Scientist: What sort of surface does this minibinder cover on Nuclear receptor 2C2-associated protein?

Colleague: Mostly loops, with small contributions from helix and strand, presenting a mix of hydrophobic, polar and charged side chains. The 67-residue binder meets them with three strands and a loop. All the structures and changes in binding here are computed, and none is measured.

Scientist: The target sequence is MIHSLVCPETVSRVSSVLNRNTRQFGKKHLFDQEEETCWNSDQGPSQWVVLQFPQRVCVSQLQIQFQGGFSSRQGHLEGSQRGEALRNIVVFYPKDDNSLQTFPVPPTEVDQLKVTFEDTTDLFGRVVIYHLRVLGRKAV

The starting design is MELELDDGNKFSYIVKIEYRGKIWYENYNIDLEKGEVTLLHIVLDPNVIEEVEQLLKEKYLELKAAQ

In silico complex, binder last:
């Protein structure tokens, strides 16, 4: 059985936040389970989220809800263990709509993940994400 | 409605929406070059949609006239 891997001890970082307004548009809104709050990035050629887990995990699924019009046509998932360089895990292709989308991930043991959003649909290169769920199992 | 980004032909707005005791800040883009407005609403209440679309239409016409 897979479950959400993000927990209070997980450290997160994002590429940017619109106008640096972290209270209103910051990274915490990716994981707060509130329907009305979101991470709203600033302008850029690509946007990303980095997660550092307190322990090794085996990631097997992503779920992402964008605002349509502010999504990406191509995403990359990369990961690593114990301070090693990030390695590509999977490339995925979101639809540009408001749905909560599910992306399978080859089961991969990591303690750090990076999700990069490229080919953004926004005129200014931003992404707007209401939920980012990372699913899998703790490593044994 | 607050203007967030602008390059002279392309404009990005955030619309504050109060609905069922919560506040959404929805993003909308206006592209004067293509004559397009983003129509992918998060809050799907018909009355809210109507109000937002009217605001966007009025803003579009204002921006078009200022060119």
């Amino acid at each position: 059985m897979i479950h959400s891997l993000v927990c209070p001890e997980t450290v997160s970082r994002v590429s940017s936040v619109l106008n640096r307004n972290t209270r209103q548009f910051g990274k915490k809104h990716l994981f707060d389970q509130e329907e009305e709050t979101c991470w709203n990035s600033d302008q850029g050629p690509s946007q990303w989220v980095v997660l550092q887990f307190p322990q090794r995990v085996c990631v097997s699924q992503l779920q992402i809800q964008f605002q349509g019009g502010f999504s990406s046509r191509q995403g990359h998932l990369e990961g690593s263990q114990r301070g090693e360089a990030l390695r590509n895990i999977v490339v995925f292709y979101p639809k540009d709509d408001n749905s909560l989308q599910t992306f399978p991930v080859p089961p991969t043991e990591v303690d750090q993940l990076k999700v990069t959003f490229e080919d953004t649909t926004d005129l200014f290169g931003r992404v707007v994400i209401y939920h980012l769920r990372v699913l899998g199992r703790k490593a044994v | 409605m607050e203007l967030e980004l602008d390059d002279g032909n392309k404009f990005s707005y955030i619309v504050k929406i109060e609905y069922r005791g919560k506040i959404w800040y929805e993003n909308y883009n206006i592209d004067l070059e293509k004559g397009e407005v983003t129509l992918l609403h998060i809050v799907l209440d018909p009355n809210v949609i109507e109000e937002v679309e009217q605001l966007l239409k009025e803003k579009y016409l204002e921006l078009k006239a200022a060119q």

Each trial is compared with the current lead, initially this design. What happens with W24S?

Colleague: It is predicted to be strongly deleterious. W24, on the binder's third strand, rests against target E35 and E36, and with serine the complex can no longer be modelled reliably. The broad ring probably supplies a surface that so small a side chain cannot. W24 stays.

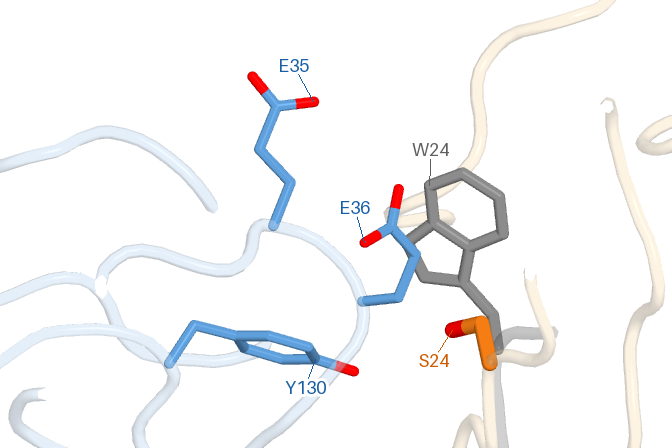
W24S beside target E35, E36 and Y130, with the old side chain gray, the new one orange and target residues blue. These views use one predicted model apiece and draw its polar contacts as dashes; the description keeps to bonds found in a majority of the models.

Scientist: What about N29I, on the same strand?

Colleague: Computed binding goes down, so the edit is dropped. The asparagine hydrogen-bonds to target D122 and R126 while touching target F70 and L123. Isoleucine keeps only F70, and binder D7 also loses touch with target F124. This spot seems to need a polar group despite its hydrophobic neighbours.

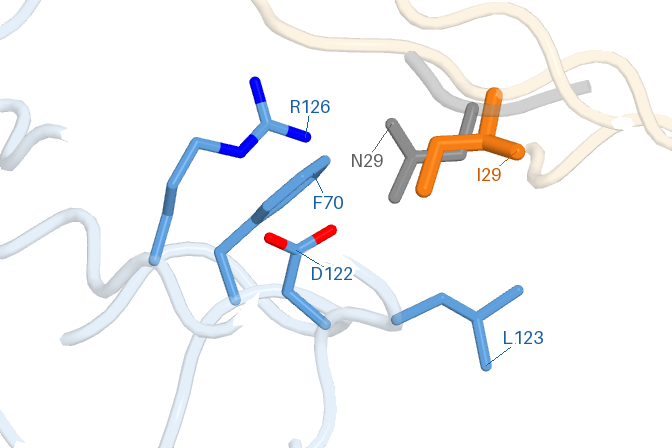
N29I with target F70, D122, L123 and R126.

Scientist: And H41Y, in the binder's loop?

Colleague: That is predicted to be deleterious, and histidine remains. Either residue makes a backbone hydrogen bond with target N98, and binder Y25 even gains a hydrogen bond to target Q24. The contacts don't explain the decline.

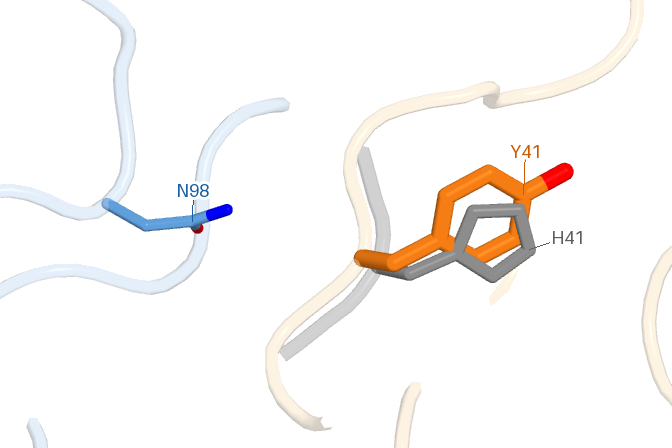
H41Y next to target N98.

Scientist: How does F11L fare?

Colleague: The prediction is neutral. At this second-strand position, phenylalanine and leucine both just graze target F124, so there is apparently little interface to gain or lose. The current lead is unchanged.

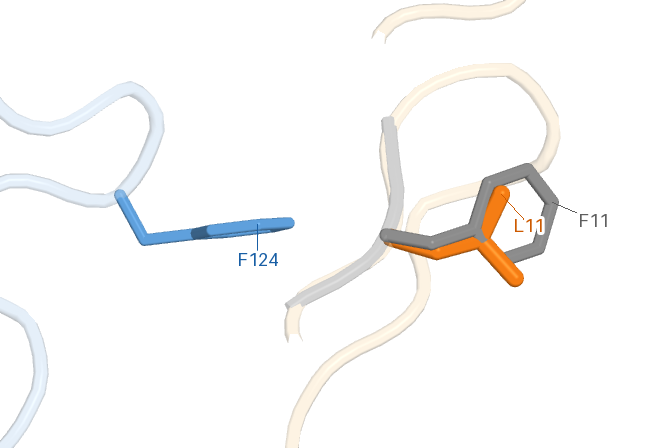
F11L near target F124.

Scientist: What does E4V do on the first strand?

Colleague: Computed binding goes up sharply, and this becomes the current lead. Glutamate touches target L18 and hydrogen-bonds to target N19, whereas valine keeps just the L18 contact. A hydrophobic side chain plausibly suits that leucine better than a charge that must shed water, and valine also favors strands. Meanwhile, a hydrogen bond to target R126 passes from binder N29 to binder N27.

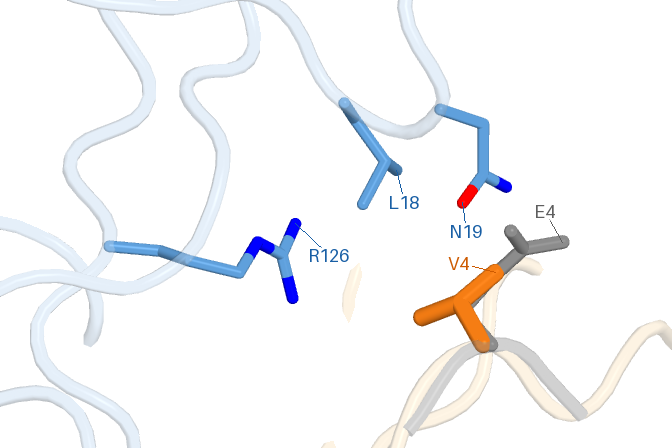
E4V with target L18, N19 and R126.

Scientist: With V4 in place, what about Y25H?

Colleague: Computed binding hardly moves, so tyrosine stays. Both rings reach from the third strand to lie against target Q24 and F25, in a helix, and both hydrogen-bond to Q24. Histidine appears to do the same job.

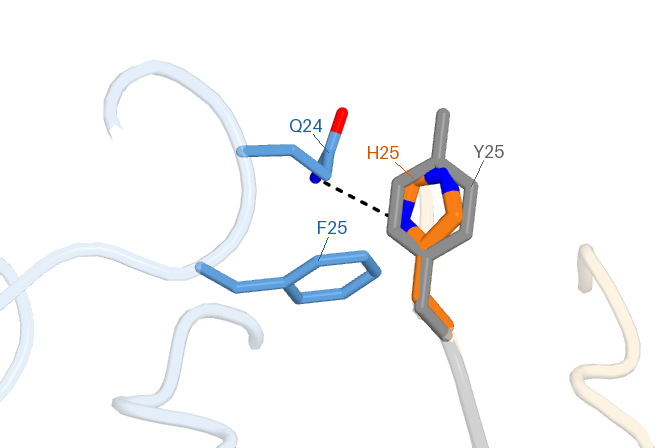
Y25H against target Q24 and F25.

Scientist: What comes of L5D+K10M+E26L?

Colleague: The combination is predicted to be highly deleterious and is set aside. In the current lead, first-strand L5 sits against target Q43, F124 and R126, second-strand K10 meets target L123 and F124, and third-strand E26 skims target Q67 and Y130. The variant has no trustworthy bound model. Placing aspartate's charge beside F124 may be costly, but the trial cannot separate the edits.

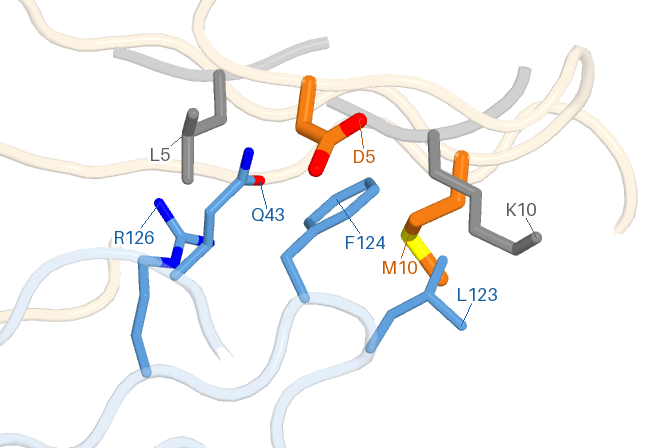
L5D and K10M with target Q43, L123, F124 and R126.

Scientist: And I14S+N27K+N29T?

Colleague: Computed binding goes down steeply, and none of these is kept. Beforehand, I14 on the second strand touches target F25, N27 on the third hydrogen-bonds to target N40, Q67 and R126, and N29 bonds to target D122. Afterwards the binder's placement is uncertain. An amide can both donate and accept hydrogen bonds, while lysine only donates and would bring positive charge near R126, which could be part of the trouble.

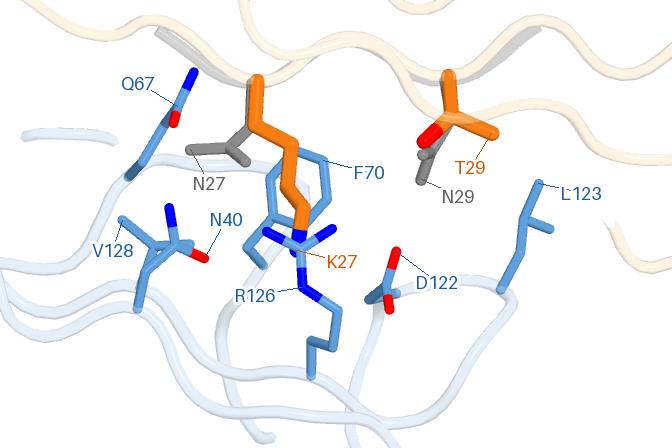
N27K and N29T, laid onto the earlier design's pose, with target N40, Q67, F70, D122 and R126.

Scientist: How about D6Q+Y25H+E26Q?

Colleague: This set is predicted to be beneficial and gives the new current lead. Q6, on the first strand, brushes target F124 as aspartate does. H25 keeps the tyrosine's contacts and adds a backbone hydrogen bond with target Q67, and Q26 now settles against that same glutamine. Binder N29 regains its bond to target R126, though binder D7 and K10 lose target F124, and binder I42 loses Q67. Since Y25H alone is neutral, removing the negative charges may be what helps, but the edits could also act together.

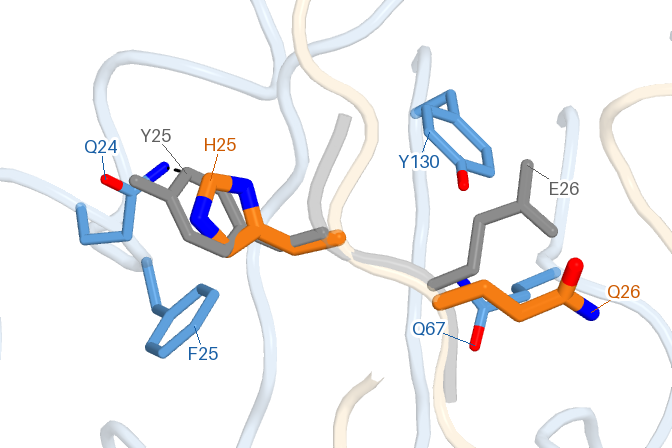
Y25H and E26Q with target Q24, F25, Q67 and Y130.

Scientist: What is the effect of K22F?

Colleague: Computed binding goes down, and lysine is retained. From the third strand it forms salt bridges with target E35 and E36, while phenylalanine merely leans on E36. Binder H25 also loses its backbone bond with target Q67. This acidic patch seems to prefer a positive partner here.

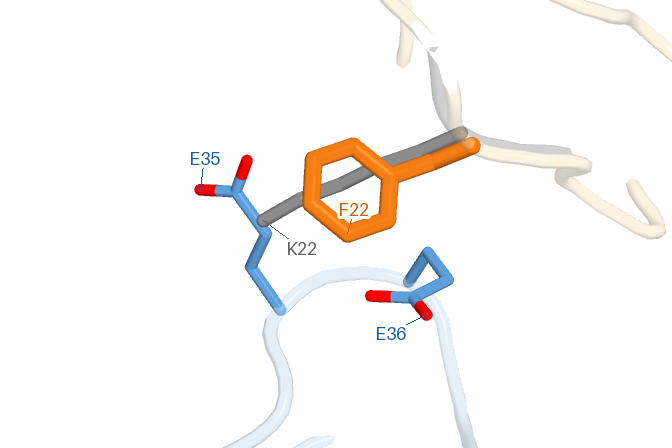
K22F facing target E35 and E36.

Scientist: And N27S?

Colleague: It is predicted to be deleterious, so N27 stays. Serine preserves the hydrogen bond to target N40, the backbone bond with target Q67 and the contact with target F70, but loses the side-chain bonds to target Q67 and R126. The backbone bond from binder H25 goes too. A short hydroxyl probably cannot span the partners that the amide links.

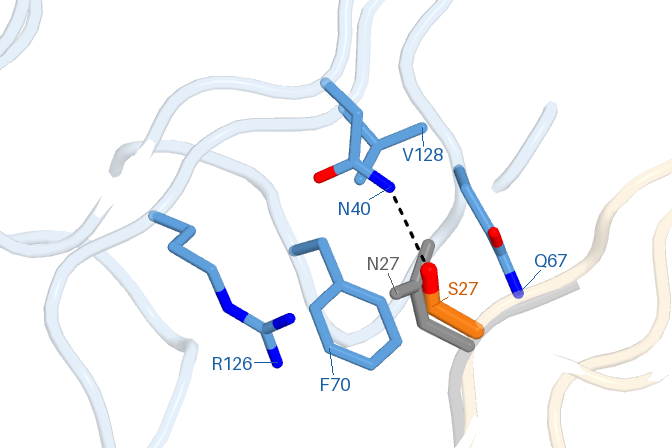
N27S among target N40, Q67, F70 and R126.

Scientist: What does N27K+N29T+I42S give?

Colleague: A large drop in computed binding, so the current lead stands. The edits remove both hydrogen-bonding asparagines and the loop isoleucine that lies against target N98 and Y130, and no dependable bound arrangement emerges. The earlier trial containing N27K+N29T ends the same way, which casts suspicion on that pair without isolating it.

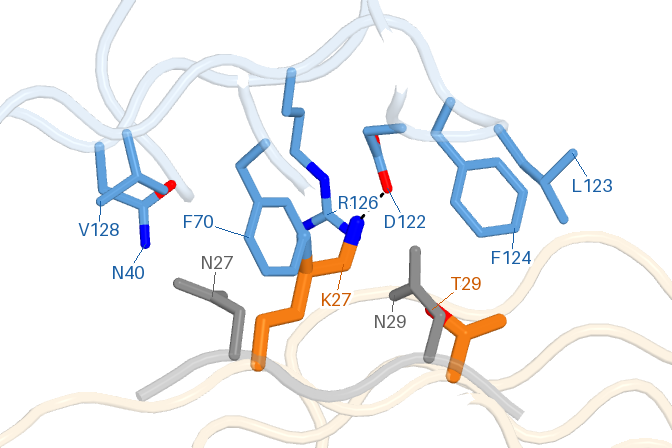
N27K and N29T with target N40, F70, D122, L123 and R126.

Scientist: What about L39G, in the loop?

Colleague: Computed binding goes up, and the edit joins the current lead. Leucine has no consistent contact with the target, and glycine only skirts target Q67, G68 and F70. The gains are next door, where binder L40 forms a backbone hydrogen bond with Q67, pairs its backbone with that of G68, and touches target D97. Glycine's flexibility probably lets the loop fit more closely. That seems to outweigh losing the salt bridge from binder K22 to target E36, the contact of binder W24 with target Y130, and binder H25's backbone bond.

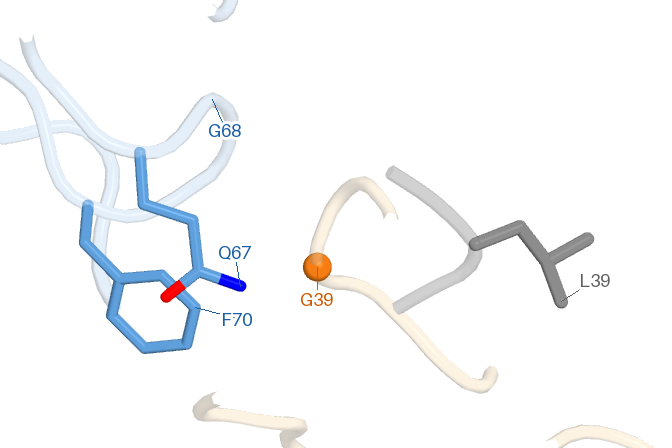
L39G, with the old binder laid onto the new pose, near target Q67, G68 and F70.

Scientist: How does N29F+L40V+I42V compare?

Colleague: It is predicted to be deleterious and is not carried forward. F29 still touches target L123 and F124, but gives up target F70 and the hydrogen bonds to target D122 and R126. V40 keeps its backbone bonds but loses target D97, and V42 loses target N98. Both the missing amide and the shorter loop side chains could contribute.

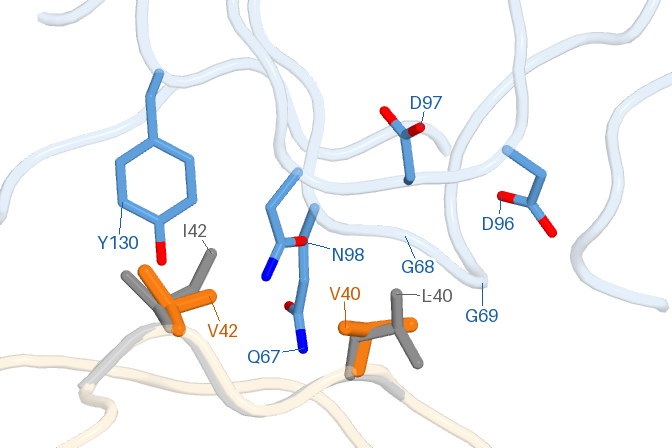
L40V and I42V with target Q67, G68, D97, N98 and Y130.

Scientist: And L5Y+W24K+N27M?

Colleague: Computed binding goes far down, leaving the current lead in place. Y5 gains a hydrogen bond to target Q43 but loses target L18 and R126. K24 still meets target E35 and E36, adding a salt bridge to E35. M27 keeps the backbone bond with target Q67 but forfeits the side-chain bonds to target N40, Q67 and R126. The new polar contacts apparently cannot make up for what is removed, though no single edit can be blamed.

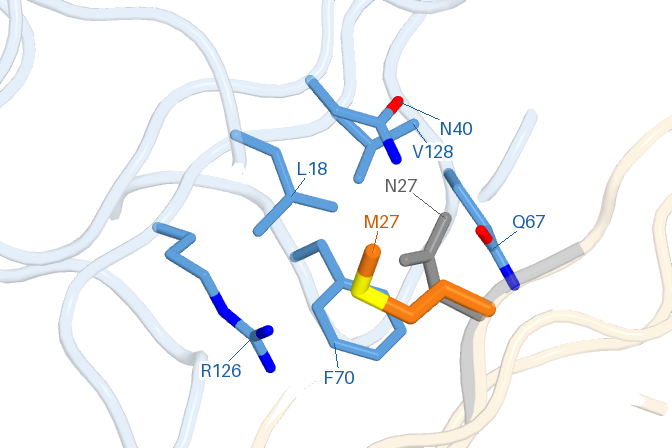
N27M with target N40, Q67, F70 and R126.

Scientist: What happens with H25Y+I42S+V48L?

Colleague: These are predicted to be strongly deleterious together, and all are dropped. Y25 gains a backbone bond with target Q67 but loses target F25 and the hydrogen bond to target Q24. S42 trades the isoleucine's packing against target Q67, N98 and Y130 for contact with target G68 and a backbone bond with N98. Binder L40 also loses its backbone bonds to Q67 and G68. Position 48, in the binder's helix, stays off the interface. A loosened loop is a plausible cause, though unproven.

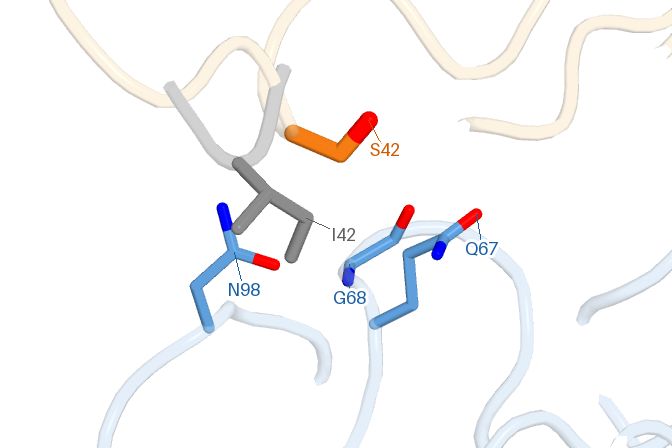
I42S, with the old binder laid onto the new pose, beside target Q67, G68 and N98.

Scientist: What about V4F+H25L+I42L?

Colleague: The set is predicted to be neutral, so the current lead holds. F4 keeps target L18 and also reaches target F25. L25 lies against target Q24 and F25 without the hydrogen bond, and L42 has the same partners as isoleucine. Binder W24 and Q26 pick up contacts with target Y130. These positions seem to tolerate other hydrophobic shapes, unless gains and losses are cancelling.

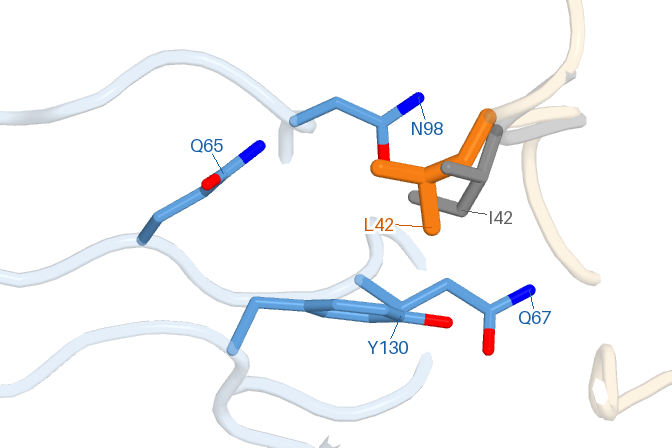
I42L with target Q65, Q67, N98 and Y130.

Scientist: And S12I+N29T+H41L?

Colleague: Computed binding goes down a long way, and the edits are not adopted. On the second strand, I12 still touches target F124 but lacks serine's hydrogen bond to target R126. T29 loses the bonds to target D122 and R126 and only grazes target F70 and D122. L41 keeps the backbone bond with target N98, while binder N27 loses a hydrogen bond to target Q67. Erosion of the polar network around R126 is a likely explanation.

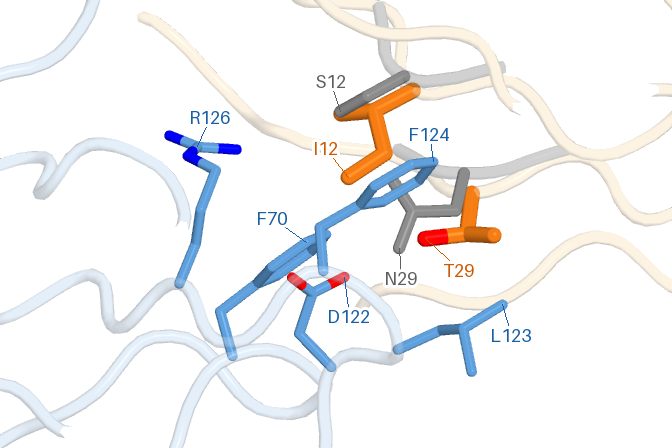
N29T and S12I with target F70, D122, L123, F124 and R126.

Scientist: Which design ranks highest overall?

Colleague: The one carrying E4V+D6Q+Y25H+E26Q+L39G. Its predicted binding is much stronger than the starting design's, and its interface is modelled with confidence.

Its sequence is MELVLQDGNKFSYIVKIEYRGKIWHQNYNIDLEKGEVTGLHIVLDPNVIEEVEQLLKEKYLELKAAQ

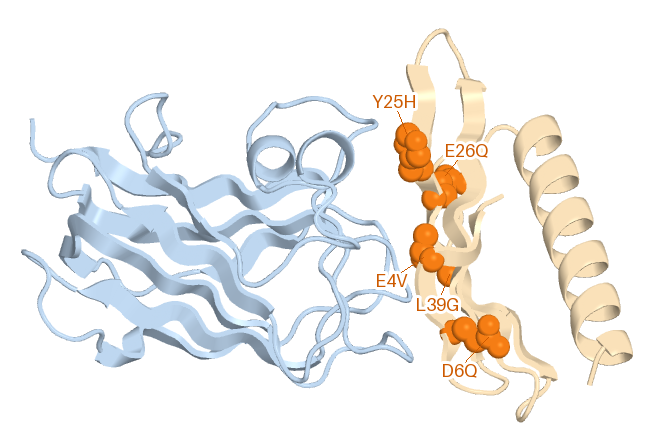
The whole final complex, with the target pale blue, the binder pale orange and the side chains that differ from the start as orange spheres.

Scientist: So what does this target want from a binder?

Colleague: The predictions favor a polar centre, with binder N27 and N29 hydrogen-bonding across target N40, Q67, D122 and R126, joined by binder S12. Around it they favor hydrophobic cover: valine over glutamate at binder position 4, against target L18, alongside binder L5 on target F124 and binder I14 on target F25. At target E35 and E36, they favor a positive charge at binder position 22 and a large ring at 24. In the binder's loop, glycine at 39 appears to let L40 bond with the target, while isoleucine or leucine at 42 covers target N98 and Y130. Binder position 25 looks tolerant, and glutamines at 6 and 26 fare better than acids when accompanied by H25.

They disfavor replacing either central asparagine, shrinking W24 to serine, exchanging K22 for phenylalanine or putting tyrosine at 41. They also suggest keeping binder L5, S12 and I14 and avoiding serine at 42, although that evidence comes only from combined edits.